Substitutions in a minibinder against a bacterial integrase domain

The target is an integrase catalytic domain-containing protein from bacteria.

Target sequence: MQRLMRVMGLEAIYPKPHLSRPGVHHPIYPYLLRGLIITHPDQVWAADITYIRLHRGWLYLVAIMDWFSRYVLAWETSITMETGFCLAALEKACVASAPGIFNTDQGSQFTSYAFTDRLKGKRINISMDGRGRCMDNIFTERLWRSLKYEEIYIRDYQCVSEGRRGIDYYFNFYNHERPHQSLDYMTPAEVYFQRSDARVEENDAHISLSSKTRNFRSQGVT

Starting binder sequence: MEYWIDIIQQAIDFRKYVAEQFKKHGADNPANLKEMRRKTKVFDRYLRHRIRPVSEEEARKAA

Predicted structure:
């Protein structure tokens, strides 16, 4: 059970950068997720940006997440707040798949024509939440909490290159080795790839039983 | 210190989950037993990752 007041309290301890400002001249797209039940992977993807303070300096991090499975499809880091690293993350996420809906806040990186035209070119429906409403992006806020408490605050990265390597390591760990109580103690990769068996290829003999068992008690986040 | 409390609570919650699964599906359900063993191995690997010394191993990887 997600408690929104606890999420807001967590934000007070670790304030987000002011990343949700809309683009000055960019259209804002409607929020499409009201009343939507998320029932499968690639139904809804979301992007969000966080601010990571290093020992010397800081780093922007964008991540794109499949909401059903909590699988982190792509991430990029940058020392500047620009659209380029968000576009790079989008292209990486879309190599093998595409969502029905792509949800973001109203930050200028996500409202830019460079970003929105790319989504339109892929026939992806664009959804934008209300500015500053943490209730609209609960799973991404949980991702940032996990990254910060399990990695960033423990490792105390000294510089950008150390931070980048650590973040790459953590998201691979998060996707493939971190079981989630809300996913019936499956990893994000196990939930995301369940129908494709991509994880099974490394352990064919034993994984075939896992594939056929199905998650009979999958409560899903929906 | 909150780090260790969080790890301990996650371990407690996982043990409760496993107990509930055996209660729900019966102690002699072969498919459930196999799935609980698999999830236990995954969870144990996760815990070992969270509790291993950070500076020693991560310093080697960072170099």
């Amino acid at each position: 059970m997600q408690r929104l007041m606890r999420v807001m309290g967590l934000e007070a301890i670790y304030p987000k950068p002011h990343l949700s400002r809309p683009g000055v001249h960019h259209p804002i797209y409607p929020y499409l997720l009201r009343g939507l039940i998320i029932t499968h992977p690639d139904q809804v993807w979301a992007a969000d940006i966080t601010y990571i303070r290093l020992h010397r300096g800081w780093l922007y991090l964008v991540a794109i997440m499949d909401w059903f499975s909590r699988y982190v499809l792509a991430w990029e880091t940058s020392i500047t707040m620009e659209t380029g690293f968000c576009l790079a993350a989008l292209e990486k996420a879309c190599v093998a798949s595409a969502p029905g809906i792509f949800n973001t806040d109203q930050g200028s990186q996500f409202t830019s024509y460079a970003f929105t035209d790319r989504l339109k070119g892929k026939r992806i429906n664009i959804s934008m939440d209300g500015r500053g409403r943490c209730m609209d992006n609960i799973f991404t806020e949980r991702l940032w909490r996990s990254l910060k408490y399990e990695e960033i605050y423990i490792r105390d990265y000294q510089c950008v290159s150390e931070g980048r390597r650590g973040i790459d390591y953590y998201f691979n760990f998060y996707n493939h080795e971190r079981p989630h109580q809300s996913l019936d103690y499956m990893t994000p990769a196990e939930v995301y790839f369940q129908r494709s068996d991509a994880r099974v290829e490394e352990n064919d003999a034993h994984i075939s039983l896992s594939s056929k068992t199905r998650n009979f008690r999958s409560q899903g986040v929906t | 210190m909150e780090y260790w409390i969080d790890i301990i609570q996650q371990a407690i919650d996982f043990r409760k989950y496993v107990a509930e699964q055996f209660k729900k599906h019966g102690a002699d359900n072969p498919a459930n037993l196999k799935e609980m063993r698999r999830k236990t191995k995954v969870f144990d690997r996760y815990l070992r990752h969270r509790i291993r010394p950070v500076s020693e191993e991560e310093a080697r990887k960072a170099a």

Every structure and effect described here is a computed prediction, and none rests on a binding measurement.

Does F14W make the starting binder, our first baseline, stick better to the target?

Prediction: No, binding gets worse. The binder's Phe14, in helix 1, packs against the target's Tyr185 and makes a backbone hydrogen bond to it. Tryptophan keeps the packing, but the hydrogen bond goes and the binder adopts a different pose. The larger ring may fit poorly here. Phe14 stays.

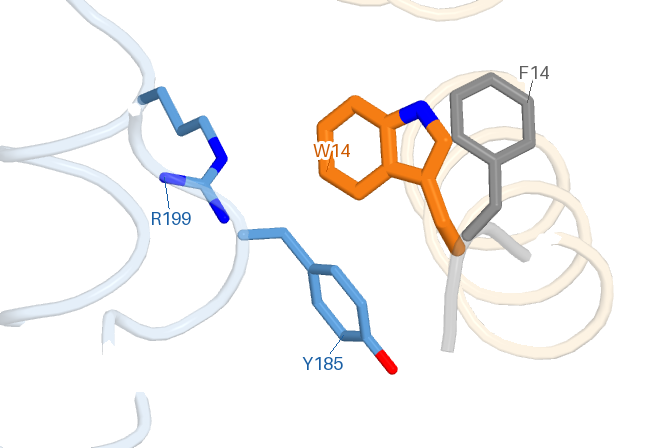
F14W near the target's Tyr185 and Arg199, with the old binder laid onto the new pose (old side chain gray, new one orange, target residues blue). Only one of the repeated predictions is pictured each time, with dashes for its possible hydrogen bonds; only those that persist from model to model count as bonds in the text.

Suppose F14Y were introduced instead. What would happen to binding?

Prediction: It would probably weaken. Tyrosine adds only a hydroxyl to the ring that meets the target's Tyr185, yet the mutant has no reliable pose. Together with the tryptophan result, this suggests a site with little tolerance for extra bulk or polarity. The baseline is unchanged.

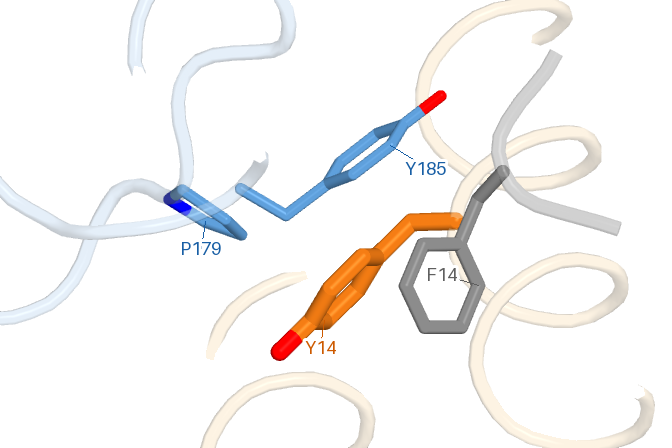
F14Y with the target's Pro179 and Tyr185.

Is K24F together with F43A an upgrade over the baseline?

Prediction: No, it is a large downgrade. The binder's Lys24 has no steady target contact, while its Phe43, in helix 2, rests against the target's Pro179 and Tyr185. The mutant cannot be placed with confidence. Losing that hydrophobic ring is the likelier cause, though the substitutions are not tested separately. Neither is kept.

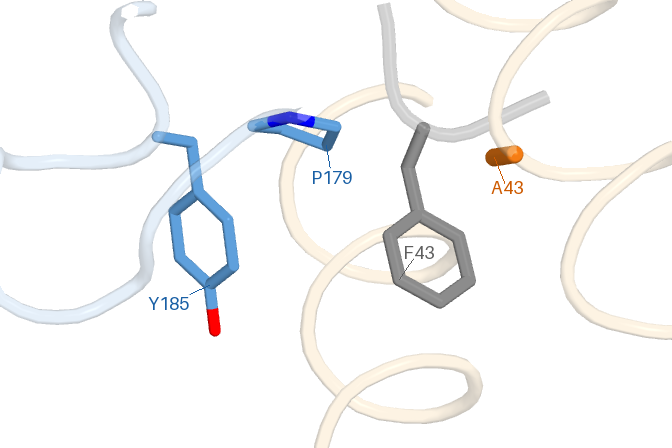
F43A with the target's Pro179 and Tyr185.

What happens to binding when the binder carries E57Y?

Prediction: Binding probably improves. Glu57, near the end of the binder's helix 2, makes no lasting contact, whereas tyrosine packs against the target's Ile154. The pose shifts, bringing the binder's Pro53 onto Ile154 too and its Glu56 into a salt bridge with the target's Arg155. An aromatic ring plausibly covers this hydrophobic side chain better than a carboxylate can. E57Y joins the baseline.

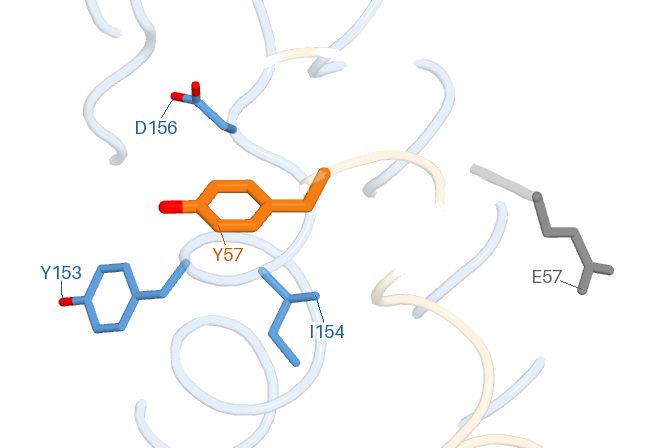
E57Y with the target's Tyr153, Ile154 and Asp156, the old binder laid onto the new pose.

Is K41P an upgrade?

Prediction: No, a steep downgrade. The binder's Lys41 has no steady contact to lose, yet the mutant lacks a convincing pose. Proline cannot donate the backbone hydrogen bond a helix needs, so it probably distorts helix 2 amid residues that do touch the target. Lys41 stays.

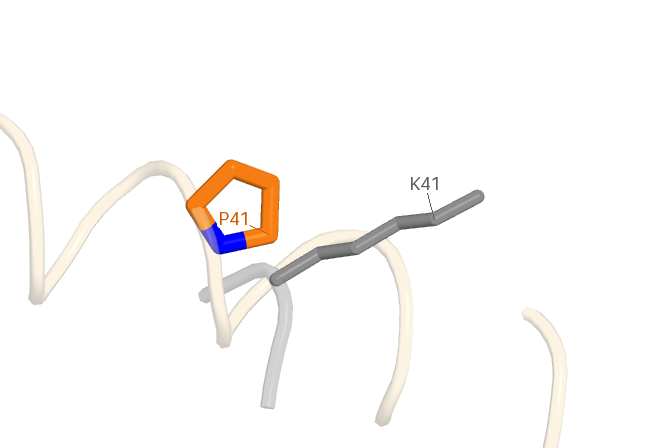
K41P, with no target residue close enough to be drawn.

Does E56Q help the binder hold on to the target?

Prediction: No, binding stays roughly where it was. Neutral glutamine gives up the salt bridge between the binder's Glu56 and the target's Arg155, and the pose shifts. That bridge seems to contribute little, as is common for charge pairs exposed to water. The baseline keeps Glu56.

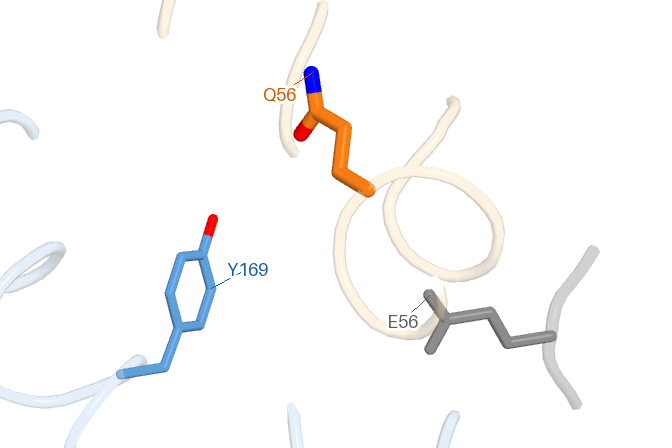
E56Q with the target's Tyr169, the old binder laid onto the new pose.

Suppose the binder were given E2K. How would its binding respond?

Prediction: Probably little change at all. Neither glutamate nor lysine at the start of helix 1 holds a steady target contact. The pose shifts, and the binder's Pro53 and Glu56 let go of the target's Ile154 and Arg155 respectively, suggesting that both contacts are dispensable. E2K is not carried forward.

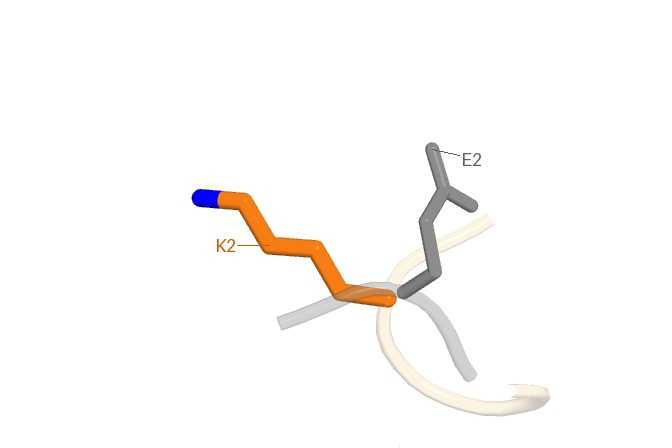
E2K, with the old binder laid onto the new pose and no target residue near enough to be drawn.

Does H25Y paired with L33R improve on the baseline?

Prediction: Yes, it is an upgrade. The binder's His25 has no steady contact, but Tyr25 lies against the target's Arg199, whose flat charged group can suit an aromatic neighbor. The binder's Gln21 and Asn32 also gain hydrogen bonds to Arg199, and its Ala31 packs on the target's Ala198. Binder position 33 has no steady contact before or after. The gain may come from this new patch, but neither substitution can be credited alone. Both enter the baseline.

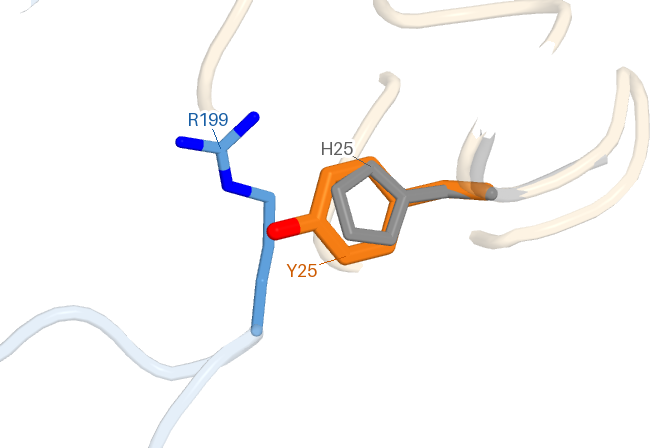
H25Y with the target's Arg199, the old binder laid onto the new pose.

What becomes of binding when the binder carries A31V and K39E?

Prediction: Binding probably deteriorates sharply. The binder's Ala31 sits against the target's Ala198 and Arg199. Its Lys39 lies near that same arginine, packs on the target's Tyr185, and forms a salt bridge and a hydrogen bond with the target's Asp184. The mutant has no dependable pose. Glutamate could repel Asp184, valine could crowd a snug site, or both. The pair is dropped.

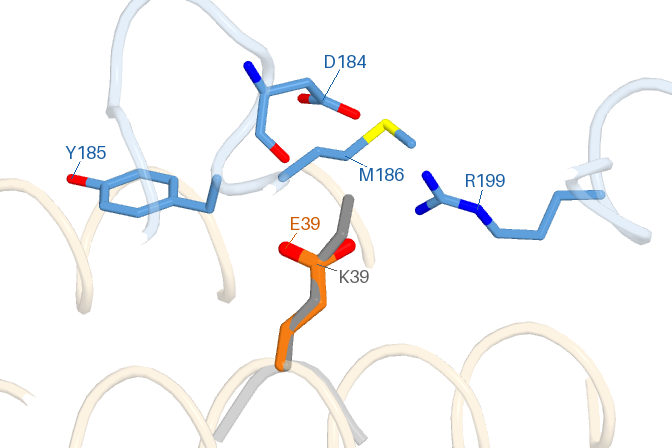
K39E with the target's Asp184, Tyr185, Met186 and Arg199, the mutant laid onto the earlier design's pose.

Is Y17E a step up?

Prediction: No, a big step down. The binder's Tyr17 packs against the target's Asp184 and Tyr185 and hydrogen bonds to both the side chain and backbone of Asp184. Glutamate still touches Tyr185, but loses those bonds and puts a negative charge beside Asp184, which likely repels it. The pose shifts, and the binder's Gln21, Tyr25 and Ala31 lose contacts with the target's Ala198 and Arg199. New contacts from the binder's Tyr3 to the target's Arg145 and Ser146 evidently do not compensate. Tyr17 stays.

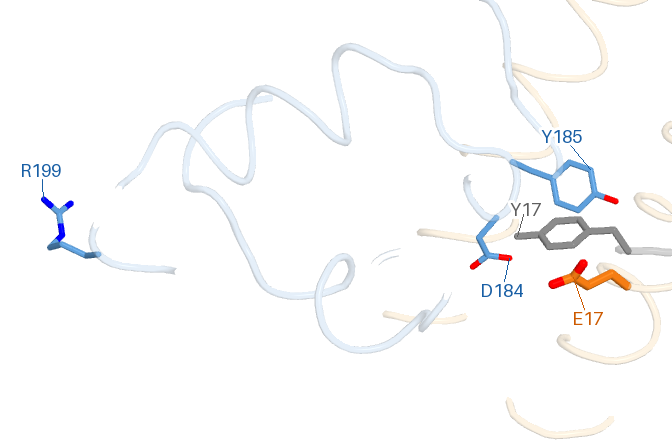
Y17E with the target's Asp184, Tyr185 and Arg199.

Does Y17W make the binder stick better?

Prediction: No, binding stays about the same. Tryptophan preserves the packing on the target's Asp184 and Tyr185 without tyrosine's hydrogen bonds. Other contacts trade off: the binder's Lys39 loses its salt bridge to Asp184, for example, while its Phe14 regains a backbone hydrogen bond to Tyr185. A large neutral ring seems to matter more here than the hydroxyl. The baseline retains tyrosine.

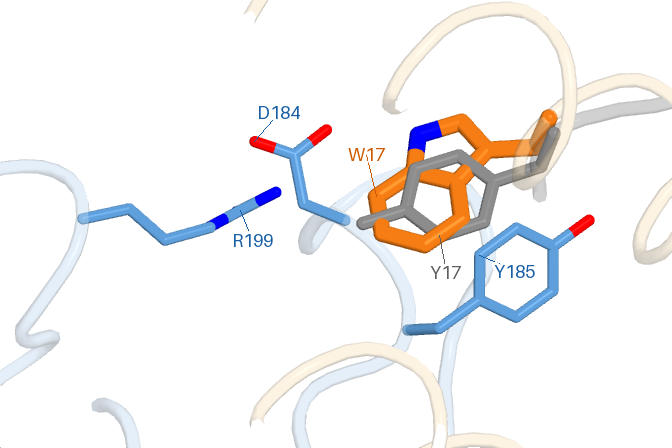
Y17W with the target's Asp184, Tyr185 and Arg199.

Suppose R50E were introduced. What would binding do?

Prediction: It would probably weaken a great deal. The binder's Arg50, in helix 2, packs against the target's Glu150 and forms a salt bridge with it, despite lying near the target's Arg178. With glutamate, no trustworthy pose emerges. Facing Glu150 with another acid probably outweighs any relief near Arg178. Arg50 stays.

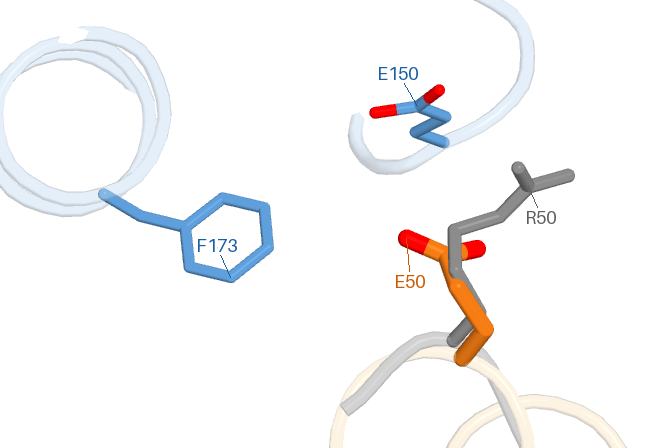
R50E with the target's Glu150 and Phe173.

Is Q10F combined with Y17V an upgrade over the baseline?

Prediction: No, it is a major downgrade. The binder's Gln10 has no steady contact, but Tyr17 is its broad connection to the target's Asp184 and Tyr185. The mutant cannot be reliably positioned. Short, branched valine probably fails to cover what tyrosine and tryptophan do, although Q10F may share the blame. Neither is kept.

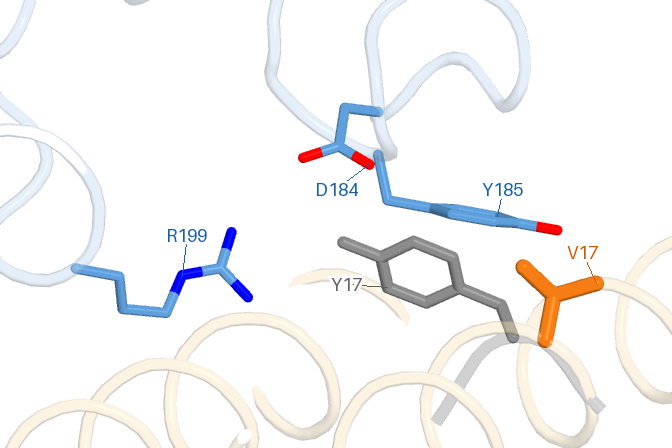
Y17V with the target's Asp184, Tyr185 and Arg199, the mutant laid onto the earlier design's pose.

What happens to binding with P53L in the binder?

Prediction: Binding probably improves. The binder's Pro53 packs on the target's Ile154 and Arg155, while leucine only grazes these and the target's Glu150 and Glu151, so its own contacts do not explain the gain. Removing a proline may let helix 2 settle better. Elsewhere, the binder's Tyr3 now meets the target's Tyr149, its Phe43 regains Pro179, and its Arg60 hydrogen bonds to the backbone of Ile154. The binder's His49 loses a hydrogen bond to the target's Tyr169, and Arg50 loses its salt bridge to Glu150 but moves clear of Arg178. P53L joins the baseline.

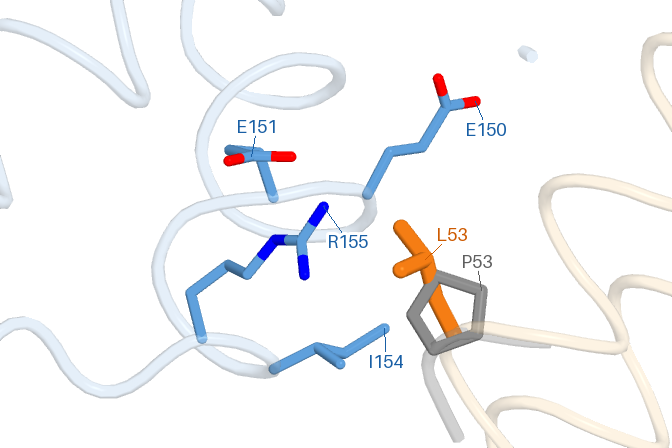
P53L with the target's Glu150, Glu151, Ile154 and Arg155.

Is Y25H an upgrade?

Prediction: No, more of a sidegrade. Histidine, the binder's original residue here, now packs on the target's Arg199 as tyrosine does. Either ring seems adequate in this background, which cautions against crediting the earlier paired gain to tyrosine alone. The baseline keeps Tyr25.

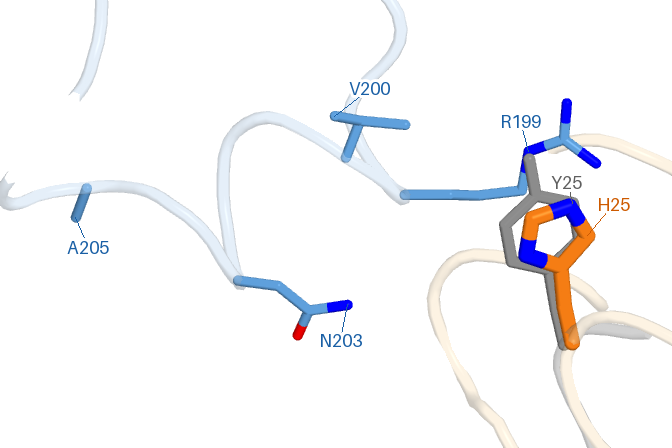
Y25H with the target's Arg199, Val200, Asn203 and Ala205.

The best design carries H25Y, L33R, P53L and E57Y. It is predicted to bind far better than the starting binder, with a confidently modelled interface.

Final binder sequence: MEYWIDIIQQAIDFRKYVAEQFKKYGADNPANRKEMRRKTKVFDRYLRHRIRLVSEYEARKAA

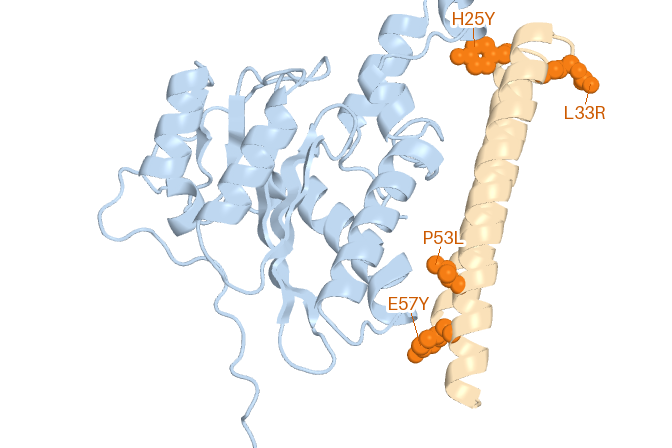
The whole final complex, with the target pale blue, the binder pale orange and side chains that differ from the start shown as orange spheres.

The predictions favor a binder that covers the target's Pro179, Asp184 and Tyr185 with aromatic rings: phenylalanine at binder position 14, tyrosine or tryptophan at 17, and probably phenylalanine at 43. Positive side chains at binder positions 39 and 50 suit the target's Asp184 and Glu150, though the Arg50 salt bridge itself appears optional. The binder's Arg38 and Arg45 pair with the target's Glu190 and Glu177, and its Tyr46 and His49 rest on Phe173, but these positions are untested.

Toward the edges, the predictions favor tyrosine at binder position 57 against the target's Ile154, leucine over proline at 53, and tyrosine or histidine at 25 against the target's Arg199. They argue against acids at binder positions 17 and 50, anything larger than phenylalanine at 14, and proline in the middle of helix 2. On evidence from paired substitutions only, they also discourage an acid at 39 and small side chains at 17 or 43.